The target is threonylcarbamoyl-AMP synthase from Thiomicrospira.

Target sequence: MLPNLFAYPTEAVYGLGCDPLDESAVLAILKLKQRPVEKGLILVAADMTALAKFADVFNPQWSDRLLQAWSDTQRAVTWVVPKTQVCPVWISGQHNSVAVRVSHHPLVKQLAQTMPDGVMVSTSANPASLEPARSAAEVKHYFGEQLYCVAGELGGLAQPSEIWDAMSLSRLR

Starting antibody Fv, numbered sequentially along each chain: VH: EVQLQQSGPELVQPGASVKISCKTSGYTFTDLLIHWVKQSHGKSLEWIGGISARSGAASYKQSFKDKATLTVDKSSSTAYMELNSLTSEDSAVYYCATNHLKYWGQGTLVTVSA VL: DILLTQSPAILSVSPGERVSFSCRASQSVRKDLHWFQQRINGSPRLLIEYASKLASGIPSRFSGSGSGTDFTLTINSVESEDIADYYCQQDFSDKPTFGSGTKLEIK

All structures and all effects on binding described here come from computation, not from experiment.

## Round 1: VH L33M/S55D and VL P96I

In the starting design, VH L33 in CDR-H1 lies against target Q34, A128 and L130. VH S55 in CDR-H2 rests on target Y142, and VL P96 in CDR-L3 grazes target S129. With all three replaced, the design ranks far lower and is not kept.

The complex can no longer be modelled reliably, so the new contacts are unknown. A longer side chain at VH 33, a charge beside the target's aromatic ring or the loss of a loop-stiffening proline could each contribute, but their effects cannot be separated.

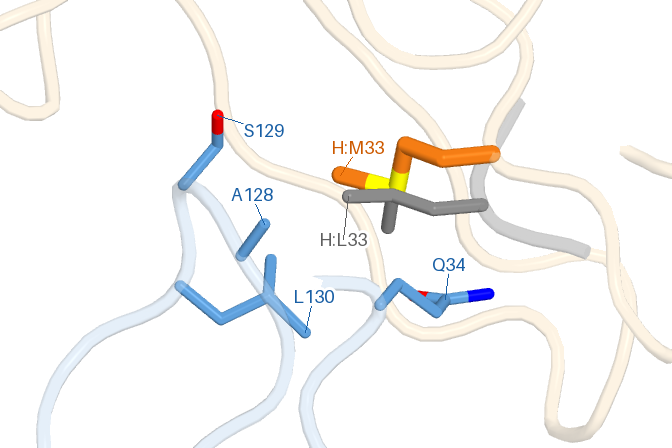
VH L33M near target Q34, A128, S129 and L130, with the old side chain in gray, the new one in orange and target residues in blue. Only one of the repeated predictions is pictured each time, with dashes for its possible hydrogen bonds; some don't hold up in repeat predictions, and the text doesn't count them.

## Round 2: VL Y50E

VL Y50, in CDR-L2, sets its ring against target P36, E38 and Q94. Substituting glutamate is expected to reduce affinity sharply, and the tyrosine stays.

No dependable binding mode emerges for this variant. The likely cost is twofold: a broad surface suited to covering the target's proline disappears, and a negative charge arrives near target E38.

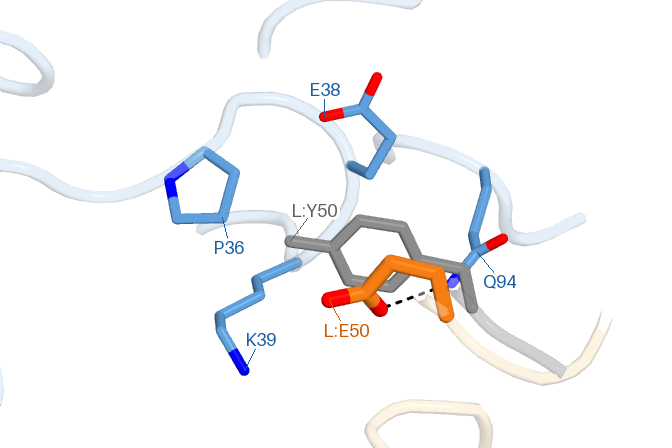
VL Y50E with target P36, E38, K39 and Q94.

## Round 3: VL R30F

VL R30 in CDR-L1 lies along target V80, H95 and L172 and forms hydrogen bonds with H95 and S97. The phenylalanine variant ranks much worse than the starting design and is dropped.

Its placement on the target is too uncertain to interpret. Arginine combines a flexible hydrocarbon stem with a polar tip, which suits such a mixed patch. Phenylalanine could supply nonpolar surface but not the hydrogen bonds, and this probably matters.

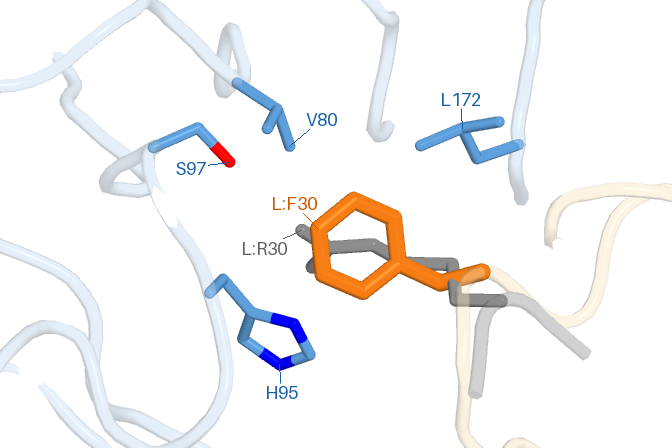
VL R30F with target V80, H95, S97 and L172.

## Round 4: VL P96V

VL P96, which only brushes target S129, is now changed on its own. The design ranks lower with valine, so proline is retained.

Valine makes the same marginal contact, which leaves the result unexplained by the interface. Proline restricts the backbone and may help hold CDR-L3 in shape, supporting nearby residues that engage the target more directly.

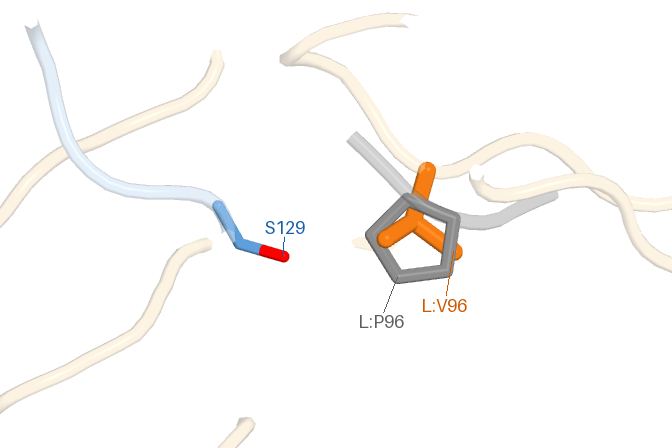
VL P96V beside target S129.

## Round 5: VH A58P

VH A58 sits in CDR-H2, just within reach of target L130. Proline here is expected to reduce affinity and is not carried forward.

The faint contact with target L130 persists, so the cause may lie within the antibody. Proline removes a backbone hydrogen-bond donor and could strain the segment between VH A57 and S59, both of which meet the target.

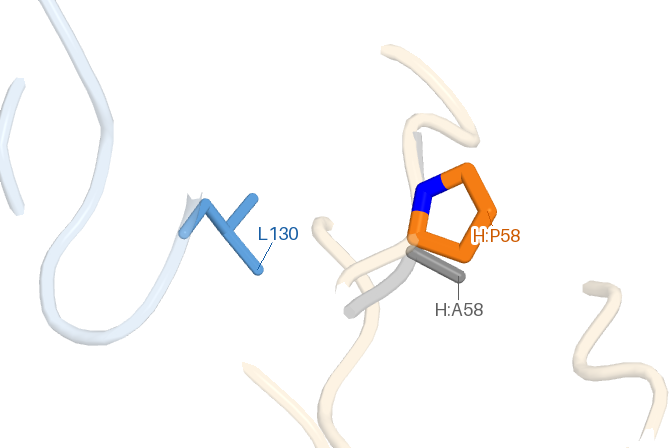
VH A58P beside target L130.

## Round 6: VL S28V

VL S28, in CDR-L1, makes only glancing contact with target L172. Exchanging it for valine leaves the ranking essentially unchanged, and the starting design remains the best design so far.

Valine does settle more fully against the leucine, as a nonpolar side chain might. The added contact apparently contributes little, perhaps because VL R30 and F92 already cover that target residue.

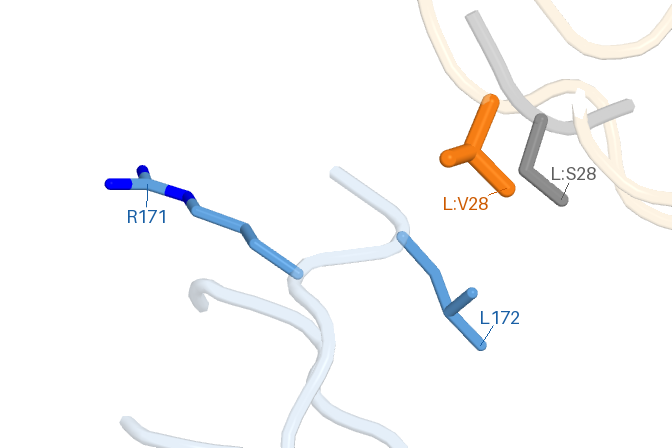
VL S28V with target R171 and L172.

## Round 7: VH S55T

This change adds a methyl group to VH S55, the serine resting on target Y142. The variant ranks far worse and is set aside.

Threonine touches both target H141 and Y142 and forms a hydrogen bond to the H141 backbone, while VH S59 gains one to the backbone of target E131. These gains do not account for the outcome. One possibility is that a branched side chain fits this turn of CDR-H2 poorly, at a cost that extra contacts cannot repay.

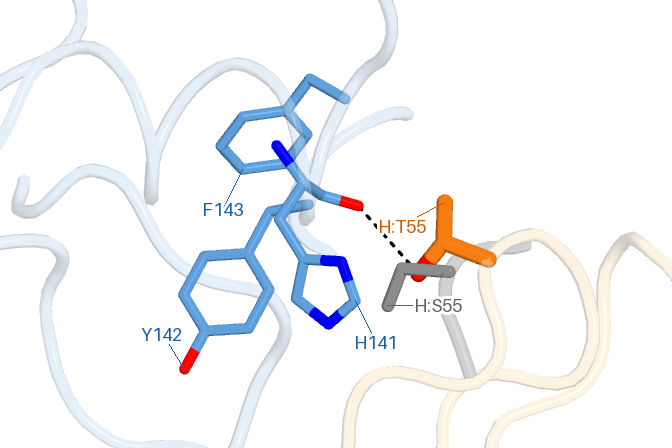
VH S55T with target H141, Y142 and F143.

## Round 8: VH H100L

In CDR-H3, VH H100 forms a hydrogen bond to the backbone of target Q34 and leans against P36. With leucine in its place the design ranks lower, so histidine stays.

Leucine preserves the contact with target P36 but has no polar group for the hydrogen bond. The salt bridge from VH D31 to target K31 also disappears, although VL D32 fits more closely against target K39. The lost polar interactions probably outweigh that gain.

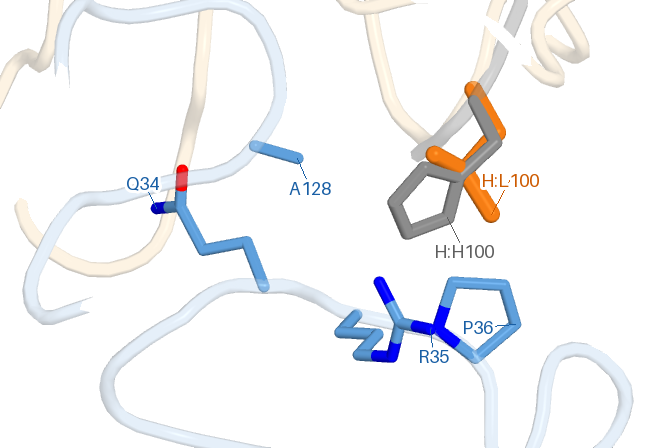
VH H100L with target Q34, R35, P36 and A128.

## Round 9: VH L33H/S55G and VL D91T

VH L33 contacts target Q34, A128 and L130, and VH S55 contacts Y142. VL D91, in CDR-L3, holds target K39 through a salt bridge and a backbone hydrogen bond. Together the three changes are expected to reduce affinity greatly, and none is adopted.

The modelling yields no trustworthy arrangement of the complex. Threonine cannot maintain the salt bridge, histidine is more polar than leucine, and glycine loosens the loop while removing a side chain. Any of these could be responsible.

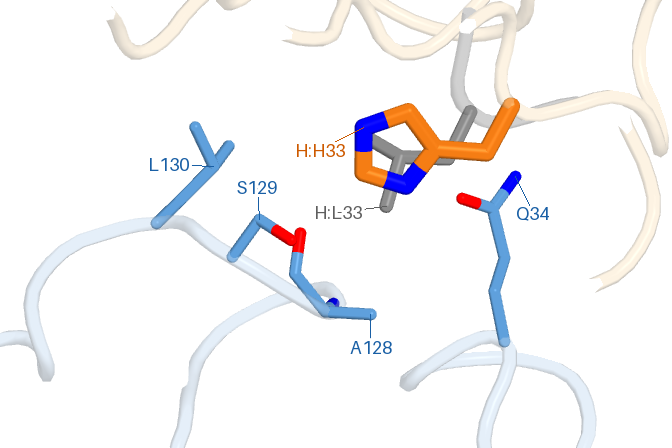
VH L33H with target Q34, A128, S129 and L130.

## Round 10: VH S55A/A57S and VL K53R

VH S55 and A57 both lie against target Y142, while VL K53 in CDR-L2 pairs with target E38. The combined change ranks higher than the starting design and becomes the best design so far.

Both VH positions keep their contact with target Y142, and the new hydroxyl of VH S57 forms a hydrogen bond with target H141. VL R53 preserves the salt bridge and also lies closely against target E38. The benefit plausibly comes from adding interactions while keeping the VH side chains small and the VL charge positive, though no single change can be credited.

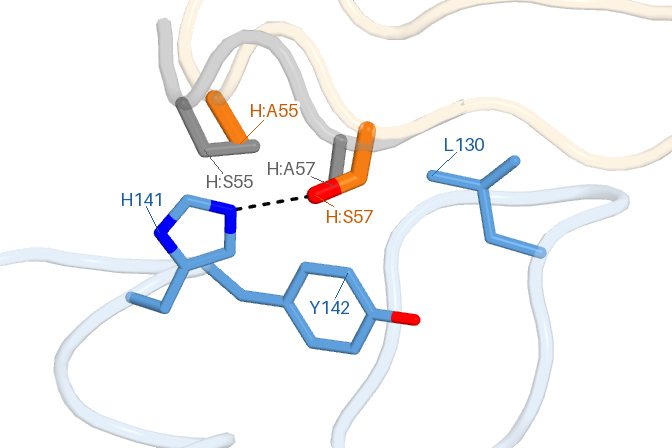
VH A57S/S55A with target L130, H141 and Y142.

## Round 11: VL D32H

VL D32 in CDR-L1 forms a salt bridge with target K39, the lysine also held by VL D91. Histidine ranks far below the best design so far, and aspartate is kept.

No reliable structure of the bound variant is obtained. Histidine is bulkier and lacks the negative charge, so the result suggests that target K39 needs this acidic partner even when VL D91 is present.

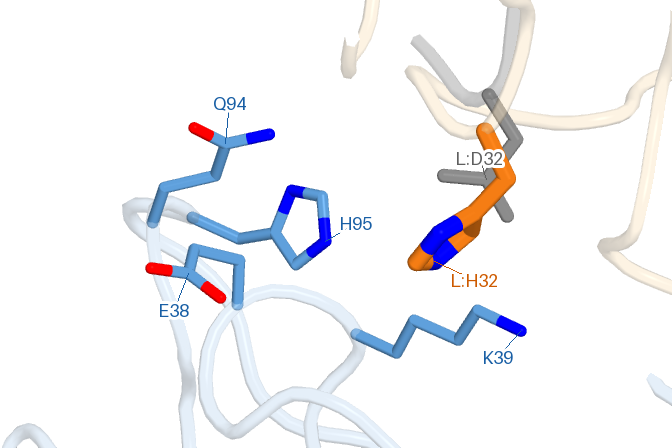
VL D32H with target E38, K39, Q94 and H95.

## Round 12: VH L33I

In the best design so far, the contact made by VH L33 has narrowed to target A128. Its isomer isoleucine is expected to enhance affinity, and the change is carried forward.

VH I33 reaches target Q34 and P127 as well as A128, and VH N99 gains a hydrogen bond to Q34. Backbone hydrogen bonds are lost between VH D31 and target Q34 and between VL D94 and target S129. Since size and hydrophobicity hardly differ, the advantage probably lies in shape, with branching nearer the backbone fitting these target loops better.

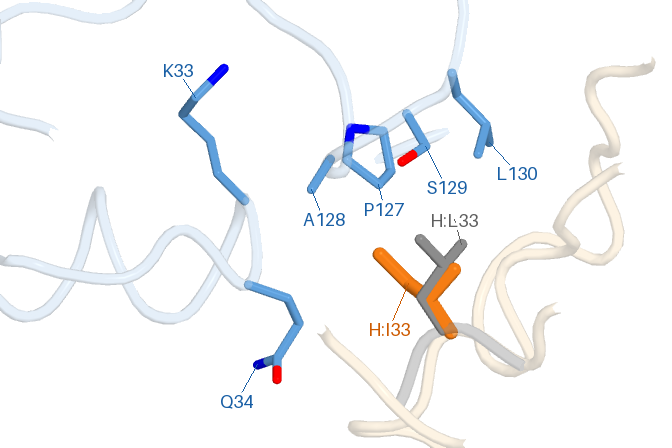
VH L33I with target K33, Q34, P127, A128, S129 and L130.

## Round 13: VH G50V

VH G50 in CDR-H2 has no side chain and only skims target L130. The valine variant ranks better and takes over as the best design so far.

VH V50 sits against target S129. The hydrogen bonds from VH S59 to the backbone of target S129 and from VH N99 to target Q34 are lost. Valine likely fills space that glycine leaves empty, and the closer fit seems to be worth more than those bonds.

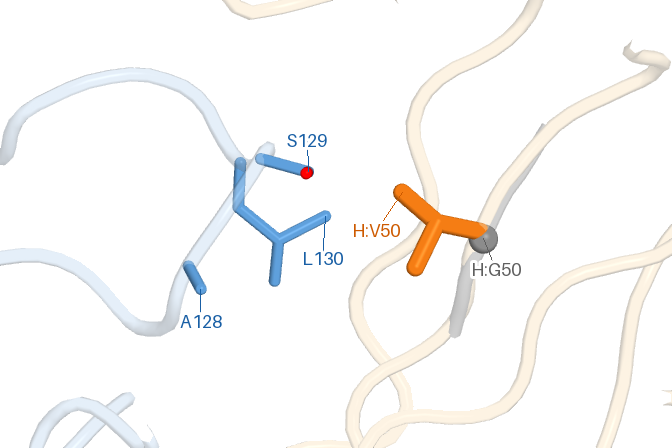
VH G50V with target A128, S129 and L130.

## Round 14: VL Y50E/R53K/F92M

VL Y50 covers target P36, E38 and Q94, VL R53 lies against E38 in a salt bridge, and VL F92 in CDR-L3 touches target L172. Changing all three gives a design that ranks much lower and is discarded.

VL E50 remains against target E38 and Q94, adding a salt bridge to K39 and a hydrogen bond to Q94, but it leaves P36. VL K53 keeps only the salt bridge, and M92 still meets target L172. Elsewhere, VL K31 gains contact with target Q94, VH S52 loses target P127, and VL D91 loses its backbone hydrogen bond to target K39. Y50E is the likeliest cause, given its effect alone in round 2, although the other changes may contribute.

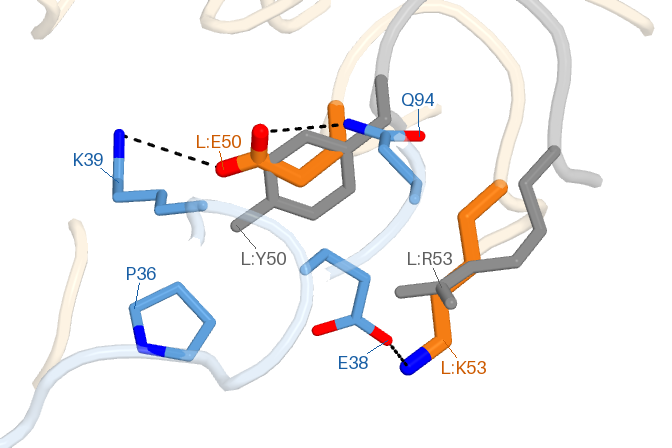
VL Y50E/R53K with target P36, E38, K39 and Q94.

## Round 15: VH Y27F

VH Y27 in CDR-H1 has only a tenuous contact with target Q34. Removing its hydroxyl makes no appreciable difference to the ranking, and the change is not taken up.

Phenylalanine has no persistent contact with the target, which suggests that the hydroxyl adds little to the interface.

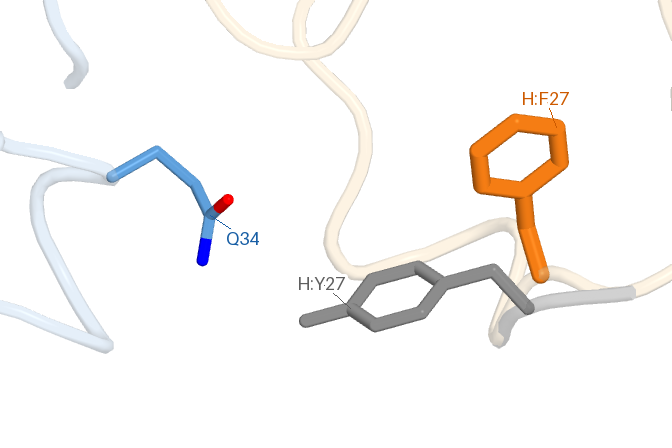
VH Y27F beside target Q34.

## The final design and the target's preferences

The best design overall carries VH L33I/G50V/S55A/A57S and VL K53R. It ranks far higher than the starting design, and its interface is predicted with confidence.

Final sequence: VH: EVQLQQSGPELVQPGASVKISCKTSGYTFTDLIIHWVKQSHGKSLEWIGVISARAGSASYKQSFKDKATLTVDKSSSTAYMELNSLTSEDSAVYYCATNHLKYWGQGTLVTVSA VL: DILLTQSPAILSVSPGERVSFSCRASQSVRKDLHWFQQRINGSPRLLIEYASRLASGIPSRFSGSGSGTDFTLTINSVESEDIADYYCQQDFSDKPTFGSGTKLEIK

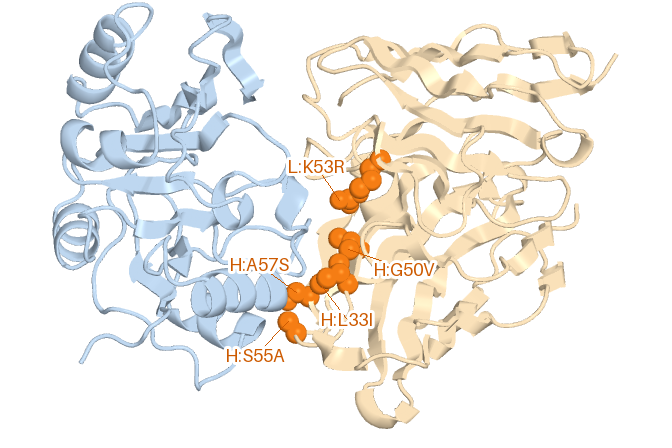
The whole final complex, with the target in pale blue, the antibody in pale orange and side chains that differ from the start as orange spheres.

On the VL side, the predictions favor keeping the existing chemistry. Target K39 is best met by the aspartates at VL 32 and 91, and target E38 by a positive residue at VL 53, here arginine. Tyrosine at VL 50 covers target P36 and Q94, while arginine at VL 30 supplies both nonpolar contact and hydrogen bonds around target H95. VL F92 adds cover for target L172.

On the VH side, they favor a close fit with modest side chains. Isoleucine at VH 33 and valine at VH 50 suit the target loops bearing Q34 and S129. Small residues at VH 55 and 57, here alanine and serine, suit the helix bearing target H141 and Y142. Histidine at VH 100 preserves a hydrogen bond to the target's Q34 backbone.

The changes to avoid are those that strip these polar partners, put an acid at VL 50 or add a branch at VH 55. Introducing proline at VH 58 or removing it at VL 96 is also disfavored, while changes at the peripheral VL 28 and VH 27 offer little predicted benefit.